The target is bS16, a protein of the small ribosomal subunit, from Chitinophagaceae. The site is mostly helical, with hydrophobic side chains among charged and polar ones.

Target sequence: MPVKIRLQRHGSKKRPFYFIVVADARSPRDGKFIQKLGTYNPLTVPATIQLDRQKALDWLHKGAQPTDTVRRILSYKGVLYLKHLLRGVKLGLFDEATAMEKFQKWHAEHEVQVKKRQETNARERRPRRGGAGAPPVRPRRGE

The binder is a 113-residue nanobody, numbered sequentially rather than by an antibody scheme.

Starting sequence: DVQLQASGGGSVQAGGSLRLSCVASQNVSSMYTMGWYRQVPGSQRERVALIFLTEIFYAGSVEGRFTISRDNAKNSIYLQMNNLKPEDSAVYYCRAFRNSFYWGQGTQVTVSS

Predicted structure:
Amino acid sequence: MPVKIRLQRHGSKKRPFYFIVVADARSPRDGKFIQKLGTYNPLTVPATIQLDRQKALDWLHKGAQPTDTVRRILSYKGVLYLKHLLRGVKLGLFDEATAMEKFQKWHAEHEVQVKKRQETNARERRPRRGGAGAPPVRPRRGE
Amino acid sequence: DVQLQASGGGSVQAGGSLRLSCVASQNVSSMYTMGWYRQVPGSQRERVALIFLTEIFYAGSVEGRFTISRDNAKNSIYLQMNNLKPEDSAVYYCRAFRNSFYWGQGTQVTVSS
Repeated sequence: MPVKIRLQRHGSKKRPFYFIVVADARSPRDGKFIQKLGTYNPLTVPATIQLDRQKALDWLHKGAQPTDTVRRILSYKGVLYLKHLLRGVKLGLFDEATAMEKFQKWHAEHEVQVKKRQETNARERRPRRGGAGAPPVRPRRGE
Repeated sequence: DVQLQASGGGSVQAGGSLRLSCVASQNVSSMYTMGWYRQVPGSQRERVALIFLTEIFYAGSVEGRFTISRDNAKNSIYLQMNNLKPEDSAVYYCRAFRNSFYWGQGTQVTVSS
């Protein structure tokens, strides 16, 4: 019955790669899942997150429970902000046009910060490290 | 960058039905919002029906009579309009948002008493 949004480990032993998946809470972490929402590559600098924001929001609306790590990813990628904006439209605080203008502003500022982190890392040639552009997410045992 | 083409307008007697279609040049599943607006000459465009993220919204004047739907395979949204009234006569436009707002061309709906 409970549905989770969690990271599923892939890749090799020393080169992890993760799917962001919707799965029954009783399923093994790295087993069967209902739907893939995206990917998380911790080995790039900054770490790379690809996420279908609308599918993620749809599953949250249906009551899927993100792990703490996934919640940070959802926040970073703006899914939780979209959820907030949708509630504002439902309550009549602003219309959908205003909501999308707010999201565009957030997204533009977000992309500026990601580019700054990429440029800083390229100049400094720093080894593997959590970047300013992505959260330092590392799935805990069992997540 | 998104092209929208609305169609399906026409003339119909009061109580009749029409189905509007709006075909997009990009995947409709990538749109944060898609919807239908209508305009009578001399008035502002008014929102008729909207798919916004996970929710659907209708204007009070059309609720129960109009149904918006999306078909991702055909890159289309539809507006099924039942029990049409003369006050539903207007030019109908579709609108979508992906990276900015895009409007389709209007399609005329005329309802005779």

All structures and binding effects described here are computed; none are measured.

At the start, the binder's CDR2 lies against target Leu86 and Val89, CDR1 and CDR3 meet target Met100, and binder Arg47 and Arg95 form salt bridges with target Glu96. Each mutant is made from the working design, the best so far, and its mutations carry forward only if it does better.

## Mutant 1

Problem: Would the M31E/R95Q mutant outcompete the working design for the target?

Solution: No, it is predicted to lose heavily. Binder Met31 in CDR1 only grazes target Gln54, while binder Arg95 in CDR3 pairs with target Glu96. Glutamine cannot keep that charge pairing, but the mutant has no reliable modelled placement, so neither mutation can be singled out.

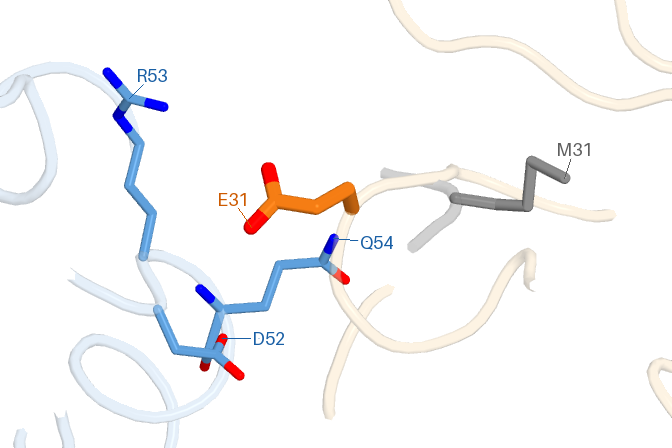
M31E near target Asp52, Arg53 and Gln54, with the old side chain gray, the new one orange and the target's residues blue. Throughout, dashed lines are the polar contacts of just the one model drawn; the description keeps to bonds found in a majority of the models.

## Mutant 2

Problem: Is there any binding benefit from F57W with F97Y?

Solution: None; the pair is a large predicted liability. Binder Phe57 in CDR2 rests against target Val89 and Lys90, and binder Phe97 in CDR3 against target Met100 and Gln104. Both replacements are aromatic, yet the binding geometry becomes uncertain. Their added bulk or polarity may fit poorly.

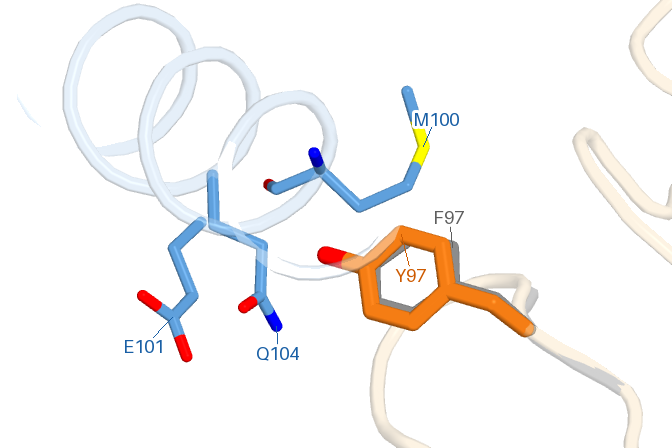
F97Y with target Met100, Glu101 and Gln104.

## Mutant 3

Problem: Could T54G and F57E give the binder a tighter hold?

Solution: No, a looser hold is expected. In CDR2, Thr54 touches target Leu57, Asp58 and His61, whereas glycine makes no lasting contact. Binder Glu57 only brushes target Val89 and Lys90, where phenylalanine packs. Lost packing at either position could explain the decline.

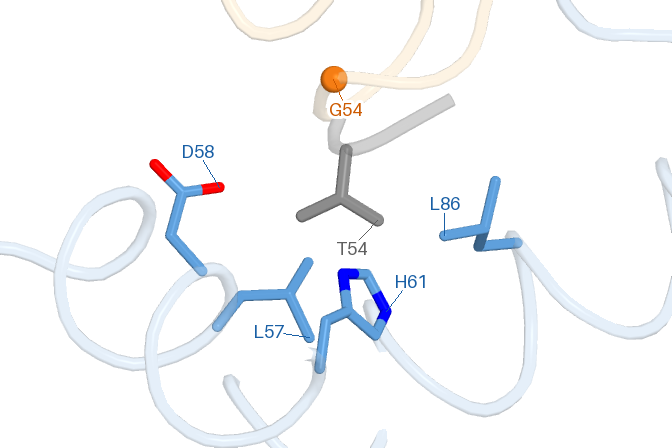
T54G with target Leu57, Asp58, His61 and Leu86.

## Mutant 4

Problem: Where does the M31F/F52L mutant stand relative to the working design?

Solution: Far behind in predicted binding. Binder Met31 is peripheral, but Phe52 in CDR2 sits among target Leu86, Val89, Glu96, Ala99 and Met100. Leucine may fill that space poorly, or a ring at binder position 31 may disturb CDR1. The mutant cannot be placed well enough to tell.

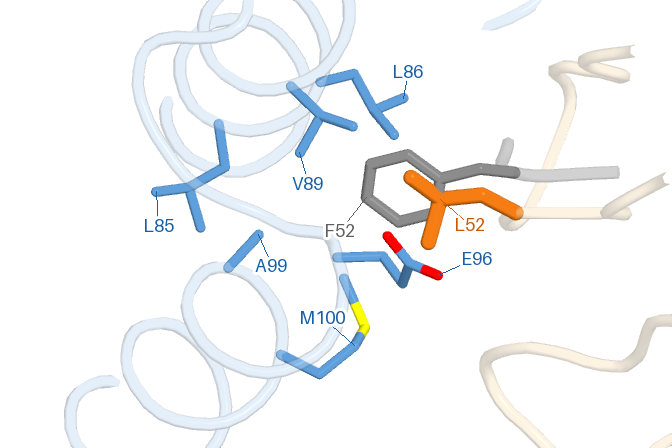
F52L with target Leu86, Val89, Glu96 and Met100.

## Mutant 5

Problem: Would the F52I/R95V mutant outcompete the working design?

Solution: Yes, the prediction is that it would, and it becomes the working design. The binder shifts on the site. Its Ile52 keeps phenylalanine's contacts with target Leu86 and Met100, and trades target Val89, Glu96 and Ala99 for Leu82. Binder Val95 gives up the salt bridge to target Glu96 and has no stable partner.

Meanwhile, binder Ser30 loses its backbone hydrogen bond to target Gln54. Binder Tyr32 leaves target Gln54 and Met100, packs against target Arg53, and hydrogen-bonds to both that arginine and the backbone of target Lys77. The new seating plausibly outweighs the losses, though the credit belongs to the pair.

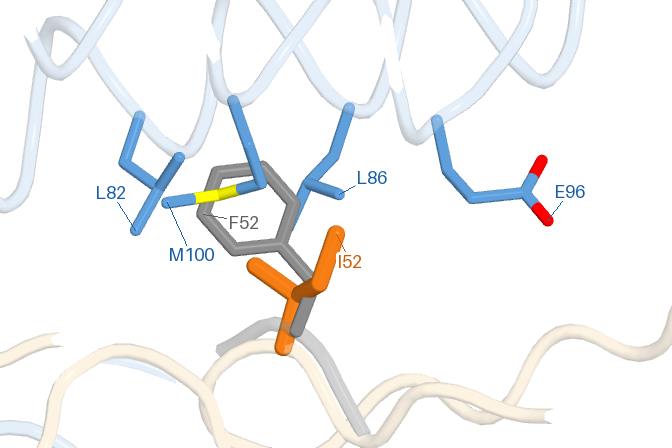
F52I with target Leu82, Leu86, Glu96 and Met100.

## Mutant 6

Problem: Does any binding benefit come from L53V with F101L?

Solution: None; predicted binding falls sharply. In CDR2, Val53 retains leucine's contacts with target Arg53, Leu57 and Leu82 and adds target Gln54. In CDR3, Leu101 scarcely reaches target Met100 and Gln104, against which phenylalanine lies. Binder Ile52 and Phe97 also lose target Met100, and binder Glu55 loses its hydrogen bond to target His61. The smaller side chains may loosen the wider interface.

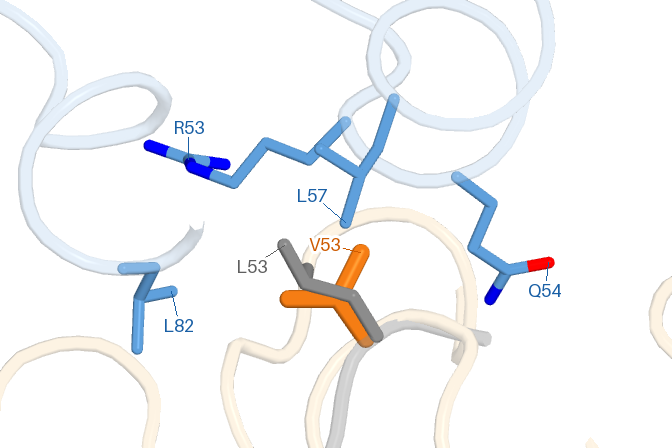
L53V with target Arg53, Gln54, Leu57 and Leu82.

## Mutant 7

Problem: Could T54L and F97P tighten the binder's hold?

Solution: No, the modelled hold is much looser, with no dependable placement. Binder Thr54 hydrogen-bonds to target Asp58, which a leucine side chain cannot do. Binder Phe97 spans target Met100, Phe103, Gln104 and His107. Proline probably sacrifices much of that packing and may also distort CDR3.

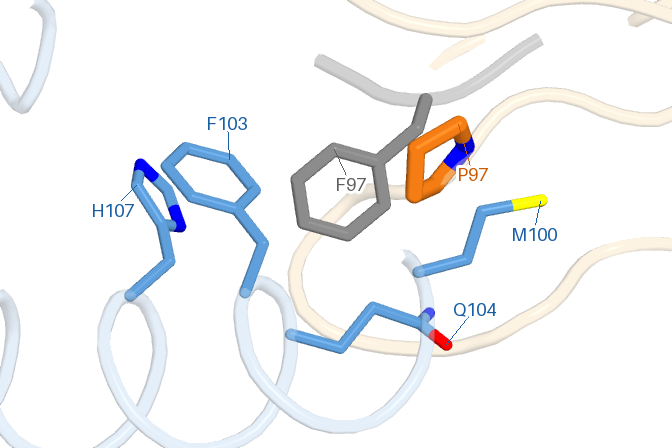
F97P with target Met100, Phe103, Gln104 and His107.

## Mutant 8

Problem: Where does the I52L/R98Y mutant stand against the working design?

Solution: Behind it in computed binding. Binder Leu52 keeps target Leu86 and Met100 but misses Leu82, and binder Glu55 loses its hydrogen bond to target His61. In CDR3, Tyr98 makes a backbone hydrogen bond to target His107, which arginine only skims. Binder Ser29 gains hydrogen bonds to target Asp52 and the backbone of target Arg53 and Gln54. These gains apparently fall short, perhaps because isoleucine's shape better suits the hydrophobic patch.

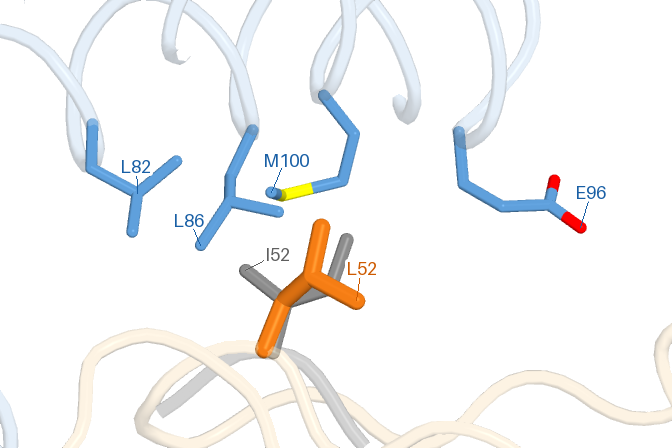
I52L with target Leu82, Leu86, Glu96 and Met100.

## Mutant 9

Problem: Would the F97H/N99Y mutant outcompete the working design?

Solution: No, it is expected to lose by a wide margin. In CDR3, Phe97 packs broadly along the target helix bearing Met100 and Phe103, while binder Asn99 hardly meets target His107. The smaller, more polar histidine may suit that surface poorly, but the mutant's orientation is unresolved and the tyrosine could also contribute.

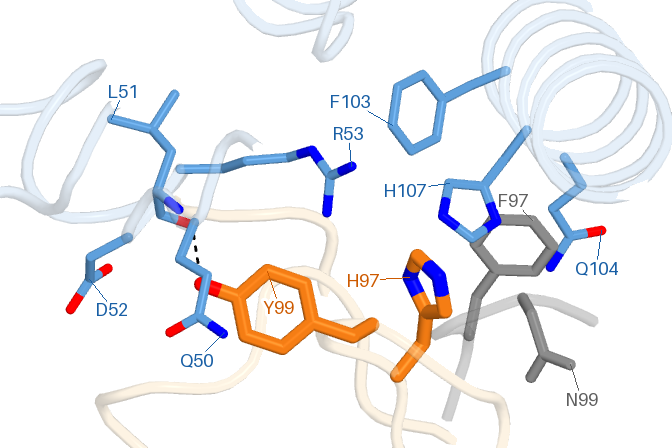
F97H and N99Y with target residues including Arg53, Phe103, Gln104 and His107.

## Mutant 10

Problem: Is there any binding benefit from Y32E with F57N?

Solution: None; together they are a severe predicted liability. Binder Tyr32 normally adds packing against target Arg53, Leu82, Phe103 and His107 to its hydrogen bonds, and binder Phe57 covers target Leu86, Val89 and Glu96. The mutant docks differently: its Glu32 forms salt bridges with target Lys83 and Arg87, and its Asn57 grazes target Tyr81 and Trp106. The new charge pairs seem a poor substitute for the rings.

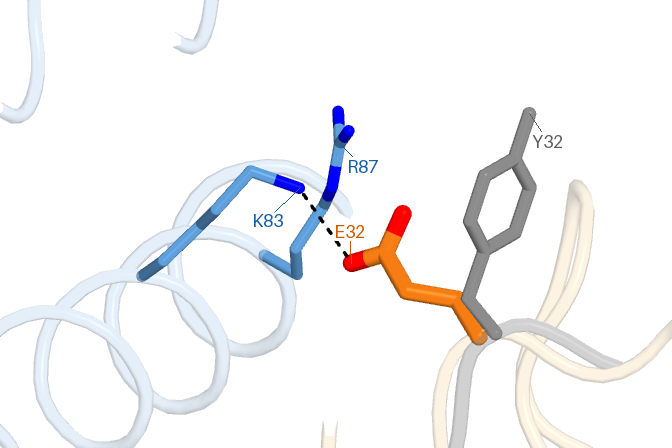
Y32E with target Lys83 and Arg87.

## Mutant 11

Problem: Could T33V and I52R give the binder a tighter hold?

Solution: No, a far looser hold is predicted, and no trustworthy complex emerges. Thr33 in CDR1 touches target Met100, and binder Ile52 nestles among target Leu82, Leu86 and Met100. A long, charged arginine is probably costly in that nonpolar setting, although losing threonine's hydroxyl may matter too.

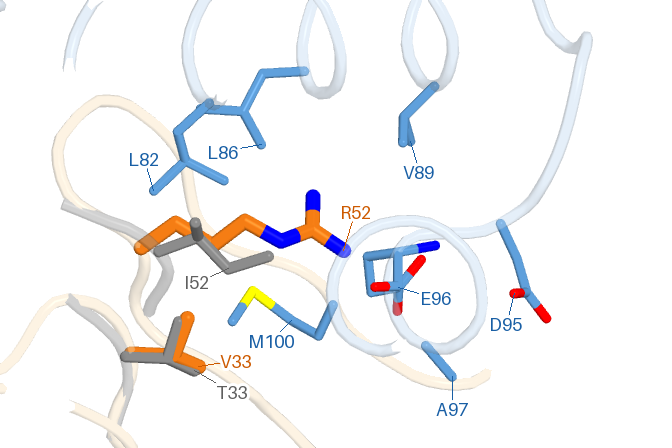
I52R and T33V with target residues including Leu82, Leu86, Glu96 and Met100.

## Mutant 12

Problem: Where does the S29K/R98K mutant stand relative to the working design?

Solution: Ahead in predicted binding, so both mutations join the working design. Ser29 in CDR1 only brushes target Gln54, whereas lysine forms a salt bridge with target Asp52, despite the like charge of target Lys55 nearby. Binder Lys98, like arginine, makes only glancing contact with target His107. The salt bridge is the likelier source of the gain, but neither mutation is tested alone.

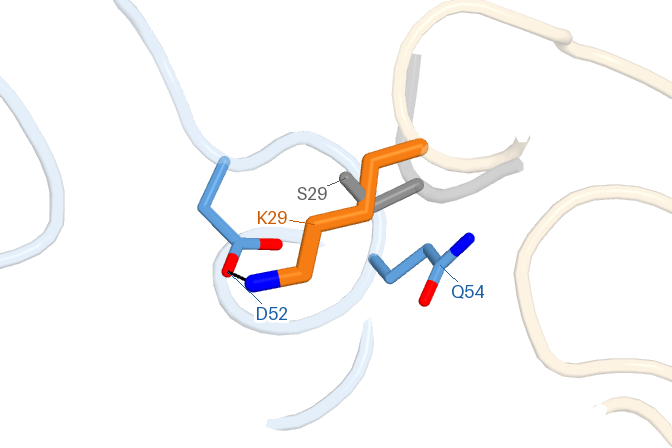
S29K with target Asp52 and Gln54.

## Mutant 13

Problem: Would the L50G/F57Y mutant outcompete the working design?

Solution: No, it is predicted to lose badly. In CDR2, Leu50 leans on target Glu96, and binder Phe57 on target Leu86, Val89 and Glu96. Glycine removes a supporting side chain, and tyrosine may bring a hydroxyl against nonpolar surface. With no settled geometry for the mutant, both explanations are tentative.

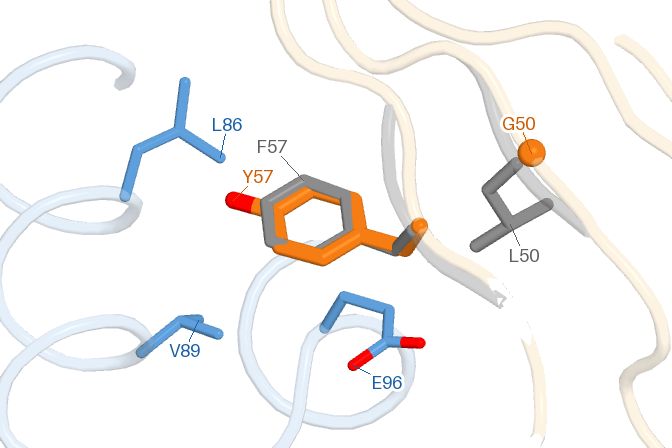
F57Y and L50G with target Leu86, Val89 and Glu96.

## Mutant 14

Problem: Does Y32R with L53T bring any binding benefit?

Solution: None; the computed penalty is large. Binder Tyr32 and Leu53 both lie against target Arg53 and Leu82. The mutant sits differently, with its Arg32 just reaching target Glu111 and its Thr53 skimming target His107 and Glu111. Lost hydrophobic packing, and perhaps repulsion from target Arg53, could account for this.

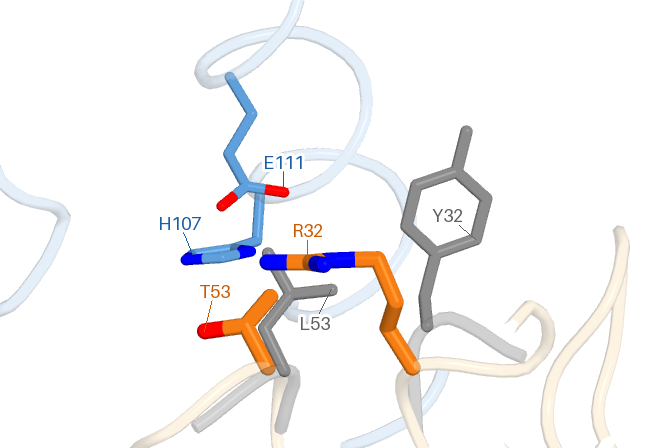
Y32R and L53T with target His107 and Glu111.

## Mutant 15

Problem: Could L50H and T54Y tighten the binder's hold?

Solution: No, the expected hold is much looser. Binder Leu50 contacts target Glu96, while binder Thr54 fits against target Gln54 and hydrogen-bonds to target Asp58. Rings may be hard to accommodate at these CDR2 positions, though the mutant's contacts are too uncertain to confirm it.

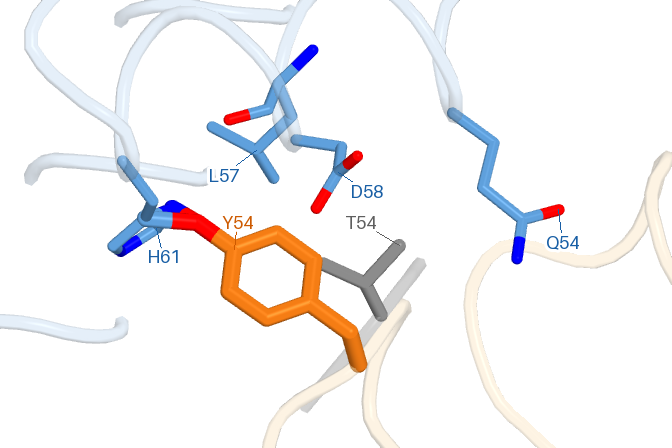
T54Y with target Gln54, Leu57, Asp58 and His61.

## Mutant 16

Problem: Where does the T54H/F101A mutant stand against the working design?

Solution: Far behind in predicted binding, with no convincing fit to the target. Histidine can form hydrogen bonds but may be too bulky to copy the one from binder Thr54 to target Asp58. Alanine removes the CDR3 ring that rests on target Gln104. Either loss could matter.

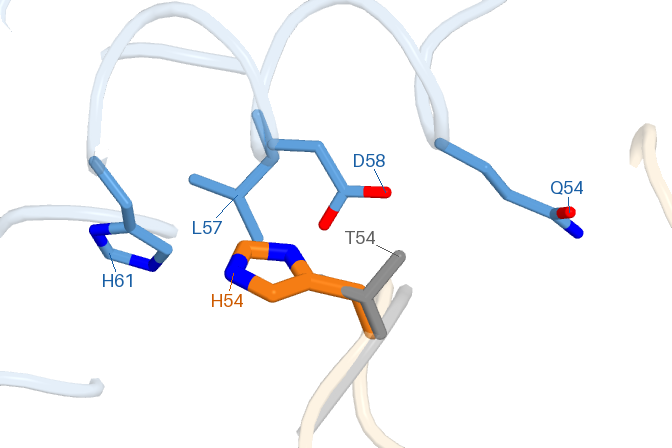
T54H with target Gln54, Leu57, Asp58 and His61.

## What this target wants

The best design is mutant 12, which carries S29K, F52I, R95V and R98K. It is predicted to bind far better than the start, and its interface is modelled with confidence.

Final sequence: DVQLQASGGGSVQAGGSLRLSCVASQNVKSMYTMGWYRQVPGSQRERVALIILTEIFYAGSVEGRFTISRDNAKNSIYLQMNNLKPEDSAVYYCVAFKNSFYWGQGTQVTVSS

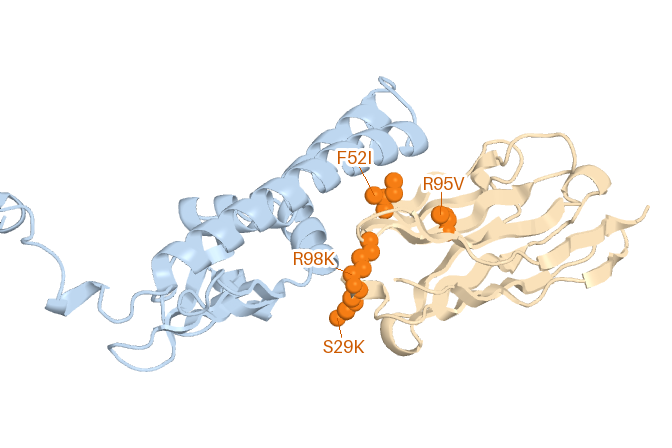
The whole final complex, with the target pale blue, the binder pale orange and the side chains that differ from the start as orange spheres.

The predictions favor hydrophobic cover for target Leu57, Leu82, Leu86, Val89 and Met100, supplied by binder Ile52, Leu53 and Phe57. They also favor aromatic rings at binder Tyr32, Phe97 and Phe101 along the target stretch from Met100 to His107, with the tyrosine also hydrogen-bonding to target Arg53 and Lys77.

Around this core, the favored partners are polar. Compact binder Thr54 hydrogen-bonds to target Asp58, and binder Arg70 and Asn72 to target Gln54. Binder Lys29, Arg47 and Glu55 pair with the opposite charges of target Asp52, Glu96 and Lys90, respectively. A salt bridge from binder position 95 appears dispensable, at least alongside F52I.

The predictions disfavor charge at binder positions 32, 52 and 57, glycine or bulky residues at 54, and smaller side chains at 50, 53 and 101. Even aromatic swaps at binder positions 57 and 97 occur only in losing mutants. Because every mutation comes paired with another, each of these preferences remains an inference.